# Reading an Antibody Interface on a Kazal-like Domain

The target is a Kazal-like domain-containing protein from oysters (Ostreidae). Kazal domains are small, disulfide-rich folds, best known as protease inhibitors.

Target sequence: MKTAFIFIVLFAYVCCVDQSTHCNMVCPMSWIPLCGSDGHTYSNECELRVTNCLQKSNIVKVRSGTCDTDTVG

The binder is an antibody Fv, a heavy and a light variable domain. Residues are numbered sequentially along each chain, not by an antibody scheme.

Starting binder, heavy then light: VH: EVQLQQPGPVLVKPGASVRMSCKASGYSFTSAAYNWVKQSHGKSLEWIGIIIPHDGDTKYNQKFKGKATLTVDTSSSTAYMELNSLTSEDSAVYYCTRRDKDGESGEIYVYWGQGTSVTVSS VL: DVVLTQTPLSLPVNIGDQASISCKSTKSLLDDDGNNLLDWYLQKPGQSPQLLIYLASNRASGVPDRFSGSGSGTDFTLKISRVEAEDLGVYYCFQHYSQLTFGSGTKLEIK

The chemical problem is a mixed surface. The target offers a greasy loop, P28 to P33, with W31 and I32 in its middle. Around it lie charges of both signs: E45 and R49 on a helix, K61 nearby, D68 and D70 in another loop. A binder must cover the grease without stranding charge.

In the starting model, heavy A33, I52 and R99 cover W31, while heavy W47 and K59 cover M29. Heavy K101 reaches I32, P33 and S64. On the light chain, L37 sits on P28 and S30, D33 forms a salt bridge with R49, and H96 and Y97 hydrogen-bond to the loop through their backbones.

Nothing here was measured in a laboratory: the structures are modelled, and each effect is judged by how a structure prediction model scores the interface. Each variant is compared with the template, the best design so far.

## 1. Heavy D100M + light Y97F

Heavy D100, in CDR-H3, has no steady target contact. Light Y97, in CDR-L3, lies against target P28 and shares a backbone-to-backbone hydrogen bond with M29. Y97F removes only a hydroxyl; D100M swaps a negative charge for a greasy chain.

Curator note: with D100M + Y97F in place, the binder plausibly binds the target worse. The template stays. The model settles on no dependable pose, so there are no new contacts to read, and the old ones don't explain the loss. The two mutations can't be separated.

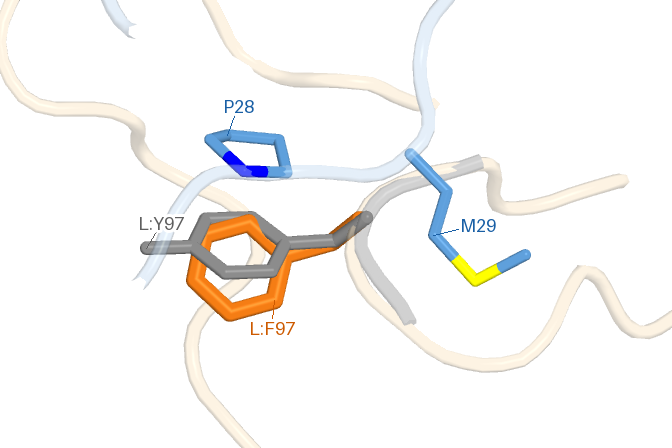
Light Y97F laid onto the earlier design's pose, with the old side chain gray, the new one orange and target residues P28 and M29 blue. Only one of the repeated predictions is pictured each time, with dashes for its possible hydrogen bonds; some don't hold up in repeat predictions, and the text doesn't count them.

## 2. Light N35D + light L37V

Both residues are in CDR-L1. N35 only grazes target I32, while L37 rests on P28 and S30. N35D introduces a negative charge, and L37V shortens a greasy side chain.

The N35D + L37V variant's engagement with the target likely fades, and the template is kept. Again no reliable pose emerges. A charge beside I32 and a smaller surface over P28 could each plausibly hurt, but the pair doesn't say which matters.

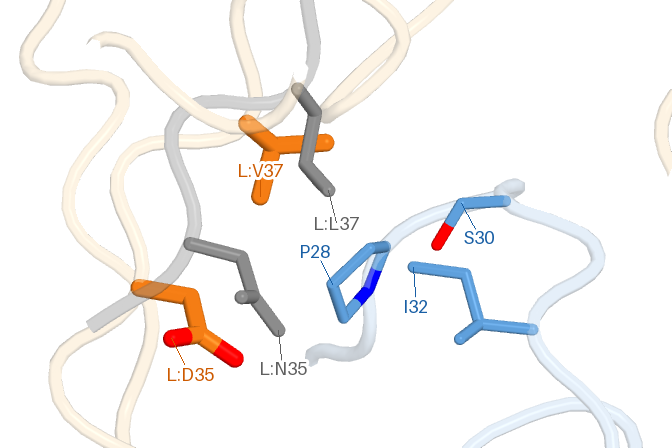
Light L37V and N35D, with target residues P28, S30 and I32.

## 3. Heavy S28A + heavy Y109H

Heavy S28, in CDR-H1, brushes target D68 and D70. Heavy Y109, late in CDR-H3, has no steady target contact. One mutation removes a small polar group; the other replaces a large aromatic ring with a smaller, more polar one.

In the S28A + Y109H variant, recognition of the target is predicted to be about equal to that of the template, which remains in place. A28 lightly touches T69 and D70, and H109 still makes no steady contact. Elsewhere, heavy H54 loses its packing on T41 and heavy K101 its hydrogen bond to the backbone of P33. Since the prediction hardly moves, those two contacts may contribute little.

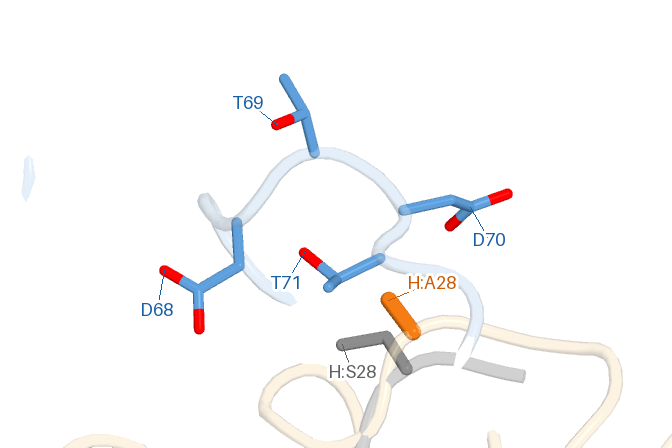
Heavy S28A, with target residues D68, T69, D70 and T71.

## 4. Heavy K101P + light H96N

Heavy K101, in CDR-H3, packs against target I32 and P33 and hydrogen-bonds to S64 and to the backbone of P33, but its positive charge sits close to K61. Light H96, in CDR-L3, packs on S30 and pairs with it backbone to backbone.

Against the target, K101P + H96N makes for a worse binder, by prediction, so neither mutation is carried forward. No trustworthy pose is returned. Proline can't replace lysine's side-chain hydrogen bonds, which may be part of the cost, though H96N is an equal suspect.

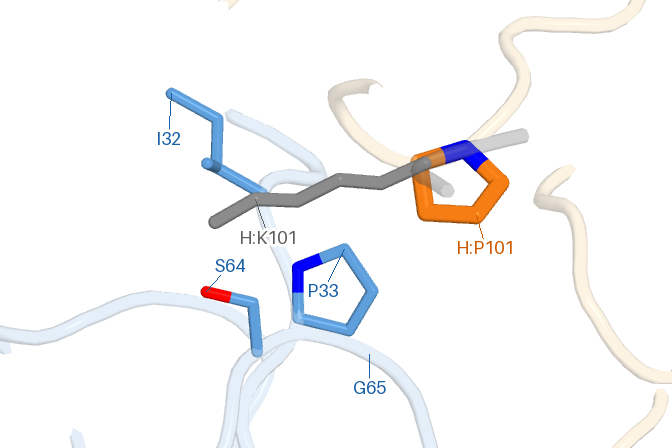
Heavy K101P, with target residues I32, P33, S64 and G65.

## 5. Heavy H54M + light L100Y

Heavy H54, in CDR-H2, packs on target T41. Light L100, in CDR-L3, packs on M29. The first mutation brings in a flexible, greasy side chain; the second brings an aromatic ring with a hydroxyl.

Carrying H54M + L100Y, the binder forms an interaction with the target that is predicted to be stronger than the template's. Both mutations are carried forward in a new template. M54 now covers T66 as well as T41, and Y100 keeps its packing on M29 while adding a hydrogen bond to that residue's backbone. Both changes plausibly help, but their shares are unknown.

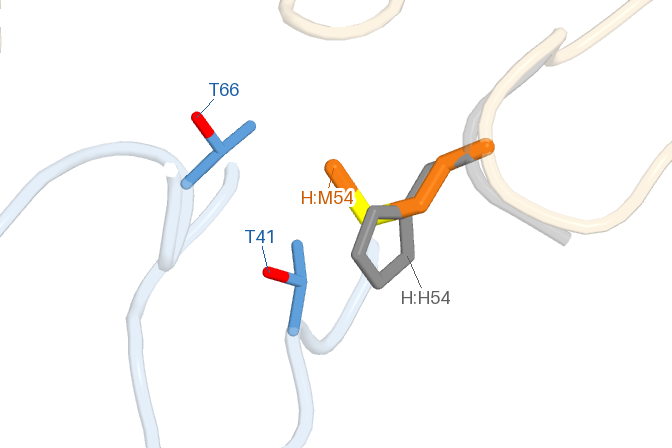
Heavy H54M, with target residues T41 and T66.

## 6. Heavy S31Y + light Y100L

Heavy S31, in CDR-H1, skims target T66 and D68. Light Y100 has the M29 contacts just described, and Y100L returns it to leucine. S31Y puts a bulky ring where a small side chain was.

Curator note: with S31Y + Y100L in place, the binder plausibly binds the target far worse. The template is unchanged. Y31 does pack on T66 and D68, and heavy R99 gains a backbone hydrogen bond to W31. But M54 loses T66, K101 loses its bond to the P33 backbone, and L100 keeps only the packing on M29. The large tyrosine may be displacing M54 from T66.

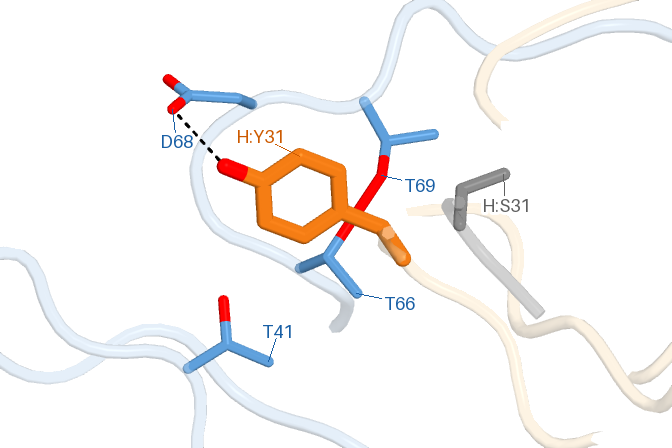
Heavy S31Y, with target residues T41, T66, D68 and T69.

## 7. Heavy D102L + light Y100A

Heavy D102, in CDR-H3, makes slight contact with target S64. Light Y100 still packs on M29 and hydrogen-bonds to its backbone. Here an acid becomes greasy, and a large ring becomes a methyl group.

The D102L + Y100A variant's engagement with the target likely fades, and the template stands. L102 finds V72, and light H96 gains hydrogen bonds to S30, yet A100 has no steady contact at all. Losing the ring and hydroxyl over M29 probably costs something, although D102L may share the blame.

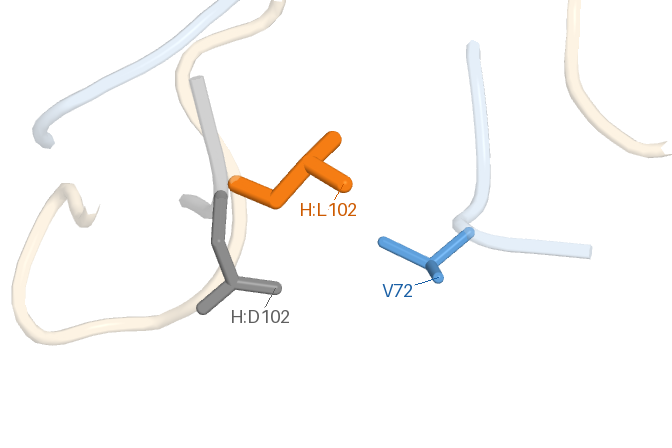
Heavy D102L, with target residue V72.

## 8. Heavy A32T + light L37F

Heavy A32, in CDR-H1, just reaches target W31. Light L37 rests on P28 and S30. A32T adds a little bulk and a hydroxyl; L37F trades a branched chain for a flat ring.

In the A32T + L37F variant, recognition of the target is predicted to be far poorer than in the template, which is retained. The model offers no pose firm enough to interpret. Both side chains grow, so crowding is a possible cause, but it can't be assigned to either position.

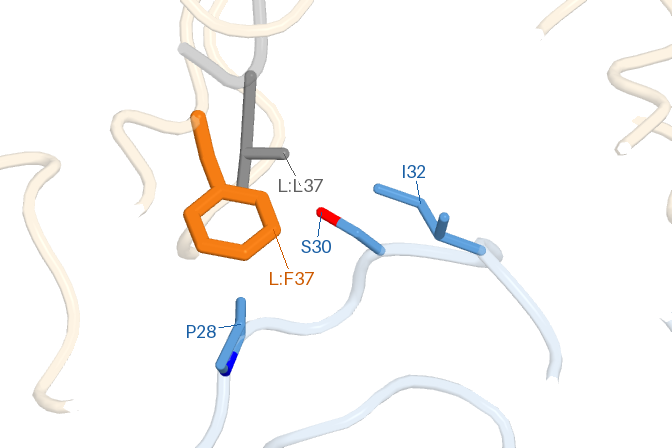
Light L37F, with target residues P28, S30 and I32.

## 9. Heavy D102T + light L37E

The same heavy D102, with its slight contact to target S64, becomes a neutral threonine. Light L37, on P28 and S30, becomes a negatively charged glutamate.

Against the target, D102T + L37E makes for a far worse binder, the model predicts, and the template holds. No credible pose is available. A charge placed against proline gives up greasy contact, which is a plausible part of the loss.

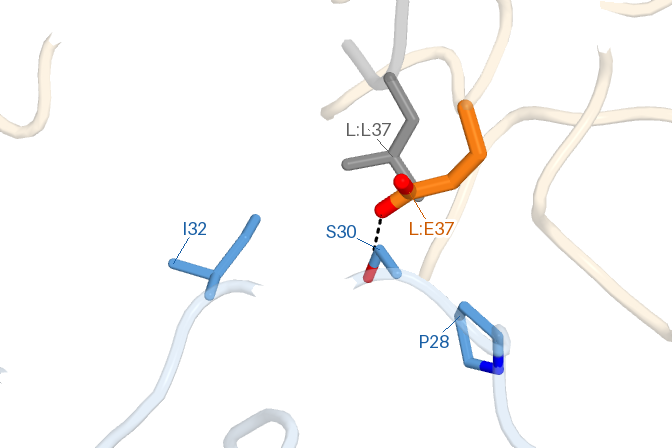
Light L37E, with target residues P28, S30 and I32.

## 10. Heavy G103F + light H96L

Heavy G103, in CDR-H3, passes close to target S64 and G65 with no side chain of its own. Light H96 packs on S30 and pairs with it through the backbone. The mutations add a large ring at one site and remove a polar ring at the other.

Carrying G103F + H96L, the binder forms an interaction with the target that is predicted to be far weaker than the template's. Neither mutation is kept. The pose is too uncertain to read. Phenylalanine may simply be too large where glycine lies so near the target, but H96L clouds the case.

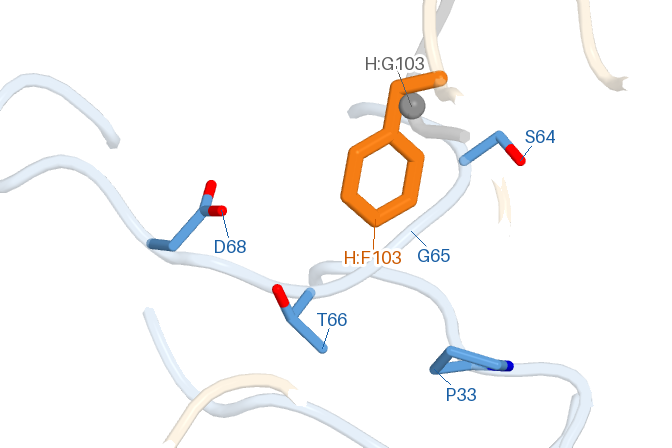
Heavy G103F laid onto the earlier design's pose, with target residues P33, S64, G65, T66 and D68.

## 11. Heavy A32G + heavy Y109L

Heavy A32 lightly touches target W31, and heavy Y109 still has no steady target contact. A32G removes a methyl group; Y109L replaces an aromatic ring with a smaller aliphatic chain.

Curator note: with A32G + Y109L in place, the binder plausibly binds the target better. Both mutations join the template. Yet G32 touches W31 as lightly as before, L109 makes no steady contact, and K101 loses its hydrogen bond to the P33 backbone. The contacts don't explain the gain.

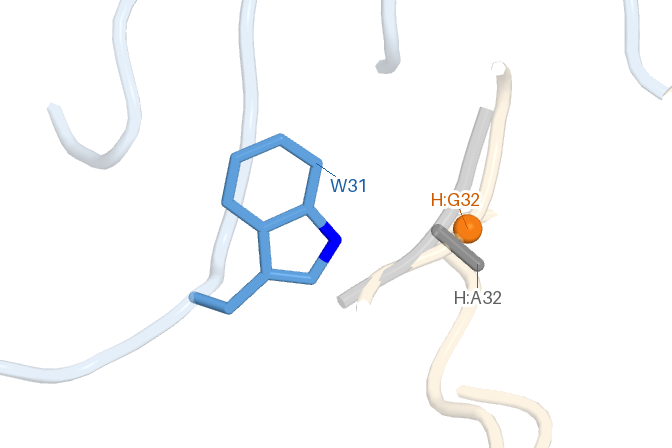
Heavy A32G, with target residue W31.

## 12. Light D31Y

Light D31, in CDR-L1, grazes target P28. This single mutation swaps a small acid for a large aromatic residue.

The D31Y variant's engagement with the target likely fades sharply, and the template is kept. Y31 gains plenty: packing on P28 and C46 and a hydrogen bond to the backbone of V26, while H96 adds hydrogen bonds to S30. But neighboring light D33 loses its packing on E45 and its salt bridge with R49. That lost charge pairing is the likeliest visible cost.

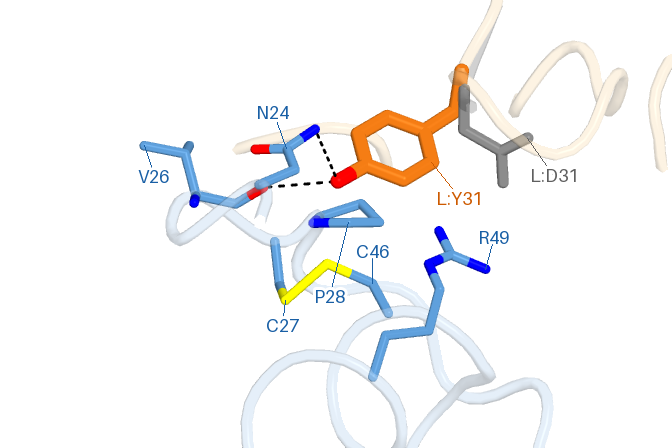
Light D31Y, with target residues N24, V26, C27, P28, C46 and R49.

## 13. Heavy G103Y

In the current template, heavy G103 brushes target R63 and S64. G103Y, made alone, places a large polar aromatic side chain there.

In the G103Y variant, recognition of the target is predicted to be far poorer than in the template, which stays. The binder moves to a different pose, where Y103 packs on C27, E47 and V50, hydrogen-bonds to E47 and pairs with M25 through the backbone. A rich set of local contacts doesn't rescue the prediction. The ring's bulk probably doesn't suit the original pose.

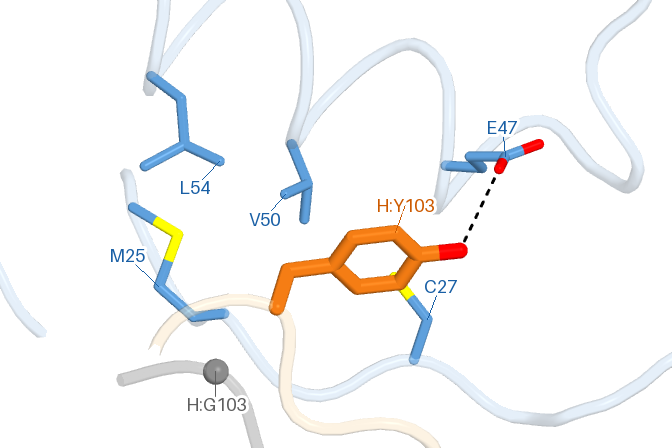
Heavy G103Y, with the old binder laid onto the new pose and target residues M25, C27, E47, V50 and L54.

## 14. Light D32N

Light D32, in CDR-L1, lightly touches target R49. D32N keeps nearly the same size but removes the negative charge.

Against the target, D32N makes for a far worse binder, as modelled, so the template is unchanged. N32 still touches R49, and M25 too, and heavy R99 gains a backbone hydrogen bond to W31. Light D33 loses its packing on E45. With size almost constant, the lost attraction between an acid and R49 is a reasonable inference.

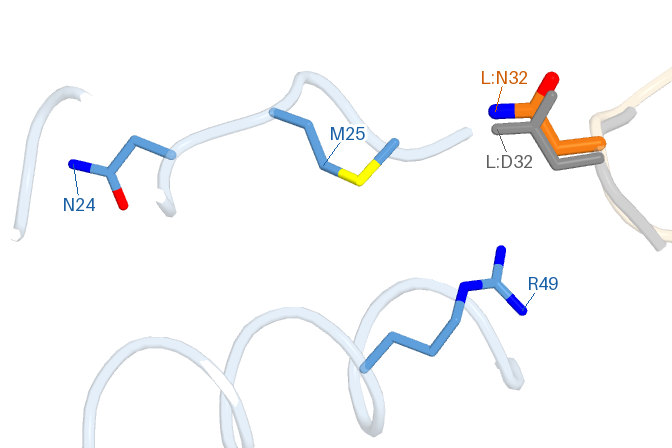
Light D32N, with target residues N24, M25 and R49.

## 15. Heavy K101Y

Heavy K101 now packs on target I32, P33 and G65 and hydrogen-bonds to S64, with its charge still close to K61. K101Y replaces that charged chain with a neutral aromatic one.

Carrying K101Y, the binder forms an interaction with the target that is predicted to be stronger than the template's, and the mutation is carried forward. Y101 packs on I32 and P33 but gives up G65 and the S64 hydrogen bond. Packing by heavy R99 on W31, light L55 on I32 and light H96 on S30 also disappears. The gain probably reflects relief of the repulsion with K61 and an aromatic ring over greasy residues.

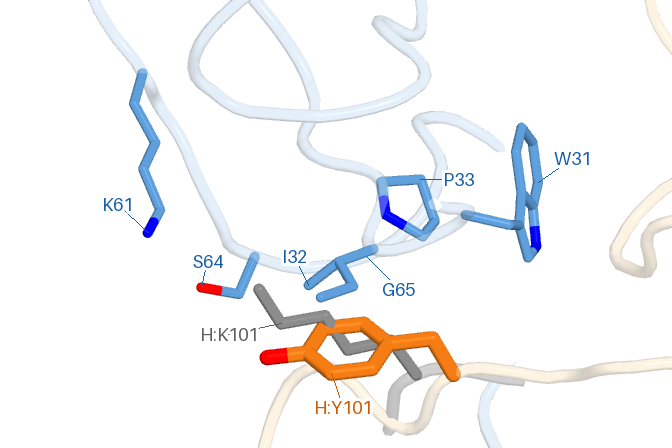
Heavy K101Y, with target residues W31, I32, P33, K61, S64 and G65.

## 16. Heavy I52M + light L37M

Heavy I52, in CDR-H2, packs on target W31, and light L37 on P28 and S30. Both become methionine, still greasy but longer and more flexible.

Curator note: with I52M + L37M in place, the binder plausibly binds the target far worse. The template remains. M52 still packs on W31, but M37 trades P28 for I32, and the whole pose shifts. Greasiness alone seems not to be enough; side-chain shape probably matters too, at one site or both.

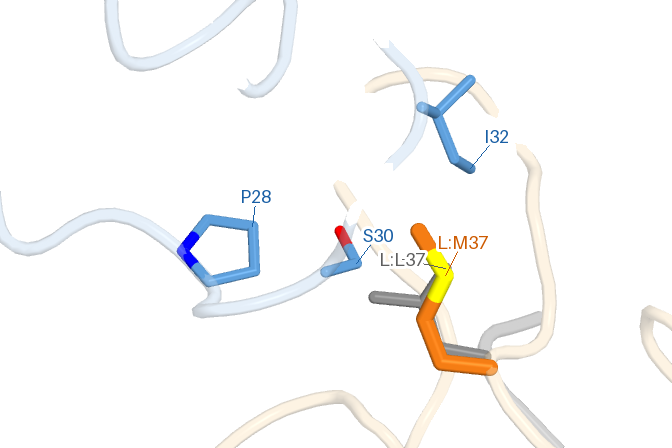
Light L37M, with target residues P28, S30 and I32.

## 17. Heavy T30R + light Y97K

Heavy T30, in CDR-H1, barely meets target D68. Light Y97 packs on P28 and pairs with M29 through the backbone. Both mutations introduce a positive charge.

The T30R + Y97K variant's engagement with the target likely remains about steady, so the template is not replaced. R30 finds no steady contact, despite the acid nearby. K97 loses the packing on P28 but keeps the backbone pairing with M29, which may be why so little changes.

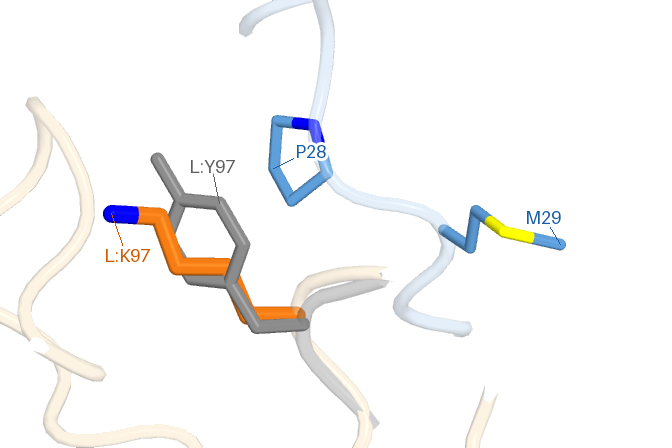
Light Y97K, with target residues P28 and M29.

## The final design

The overall best is the template set by variant 15. It carries heavy A32G, H54M, K101Y and Y109L with light L100Y, and is predicted to bind far better than the starting design.

Final binder, heavy then light: VH: EVQLQQPGPVLVKPGASVRMSCKASGYSFTSGAYNWVKQSHGKSLEWIGIIIPMDGDTKYNQKFKGKATLTVDTSSSTAYMELNSLTSEDSAVYYCTRRDYDGESGEILVYWGQGTSVTVSS VL: DVVLTQTPLSLPVNIGDQASISCKSTKSLLDDDGNNLLDWYLQKPGQSPQLLIYLASNRASGVPDRFSGSGSGTDFTLKISRVEAEDLGVYYCFQHYSQYTFGSGTKLEIK

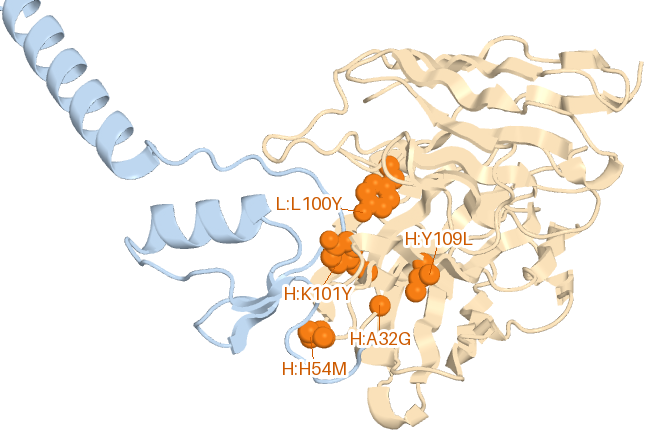
The whole final complex, target pale blue and binder pale orange, with side chains that differ from the start as orange spheres.

## What this target wants from a binder

The predictions favor a snug, mostly greasy cover over the P28 to P33 loop. Heavy A33 and I52 sit on W31, and heavy W47 and K59 on M29. Heavy 101 favors a neutral aromatic side chain over I32 and P33: tyrosine does better than lysine when tested alone, while proline fails in a pair.

Light 100 favors tyrosine, which both packs on M29 and hydrogen-bonds to its backbone. Leucine and alanine both accompany losses there, though always with a second mutation. Light 37 favors leucine: valine, phenylalanine, glutamate and methionine all appear in weaker variants, again always in pairs. At light 97 the backbone pairing with M29 may matter more than the side chain, since lysine is tolerated; the poor result with phenylalanine came with another mutation.

The acids of CDR-L1 deserve protection. Changing light D31 or D32 alone is predicted to be very costly, and in both cases D33 loses contact with E45. An acid at 33 also pairs with R49.

What to avoid is bulk at heavy G103, where tyrosine alone moves the pose, and positive charge near K61. Heavy M54, reaching T41 and T66, is worth keeping, though its gain arrived together with light Y100. The benefit of heavy A32G + Y109L remains unexplained. The broader lesson is that new contacts are not automatically a gain: several variants add them and are still predicted to bind worse, because an interface succeeds or fails as a whole.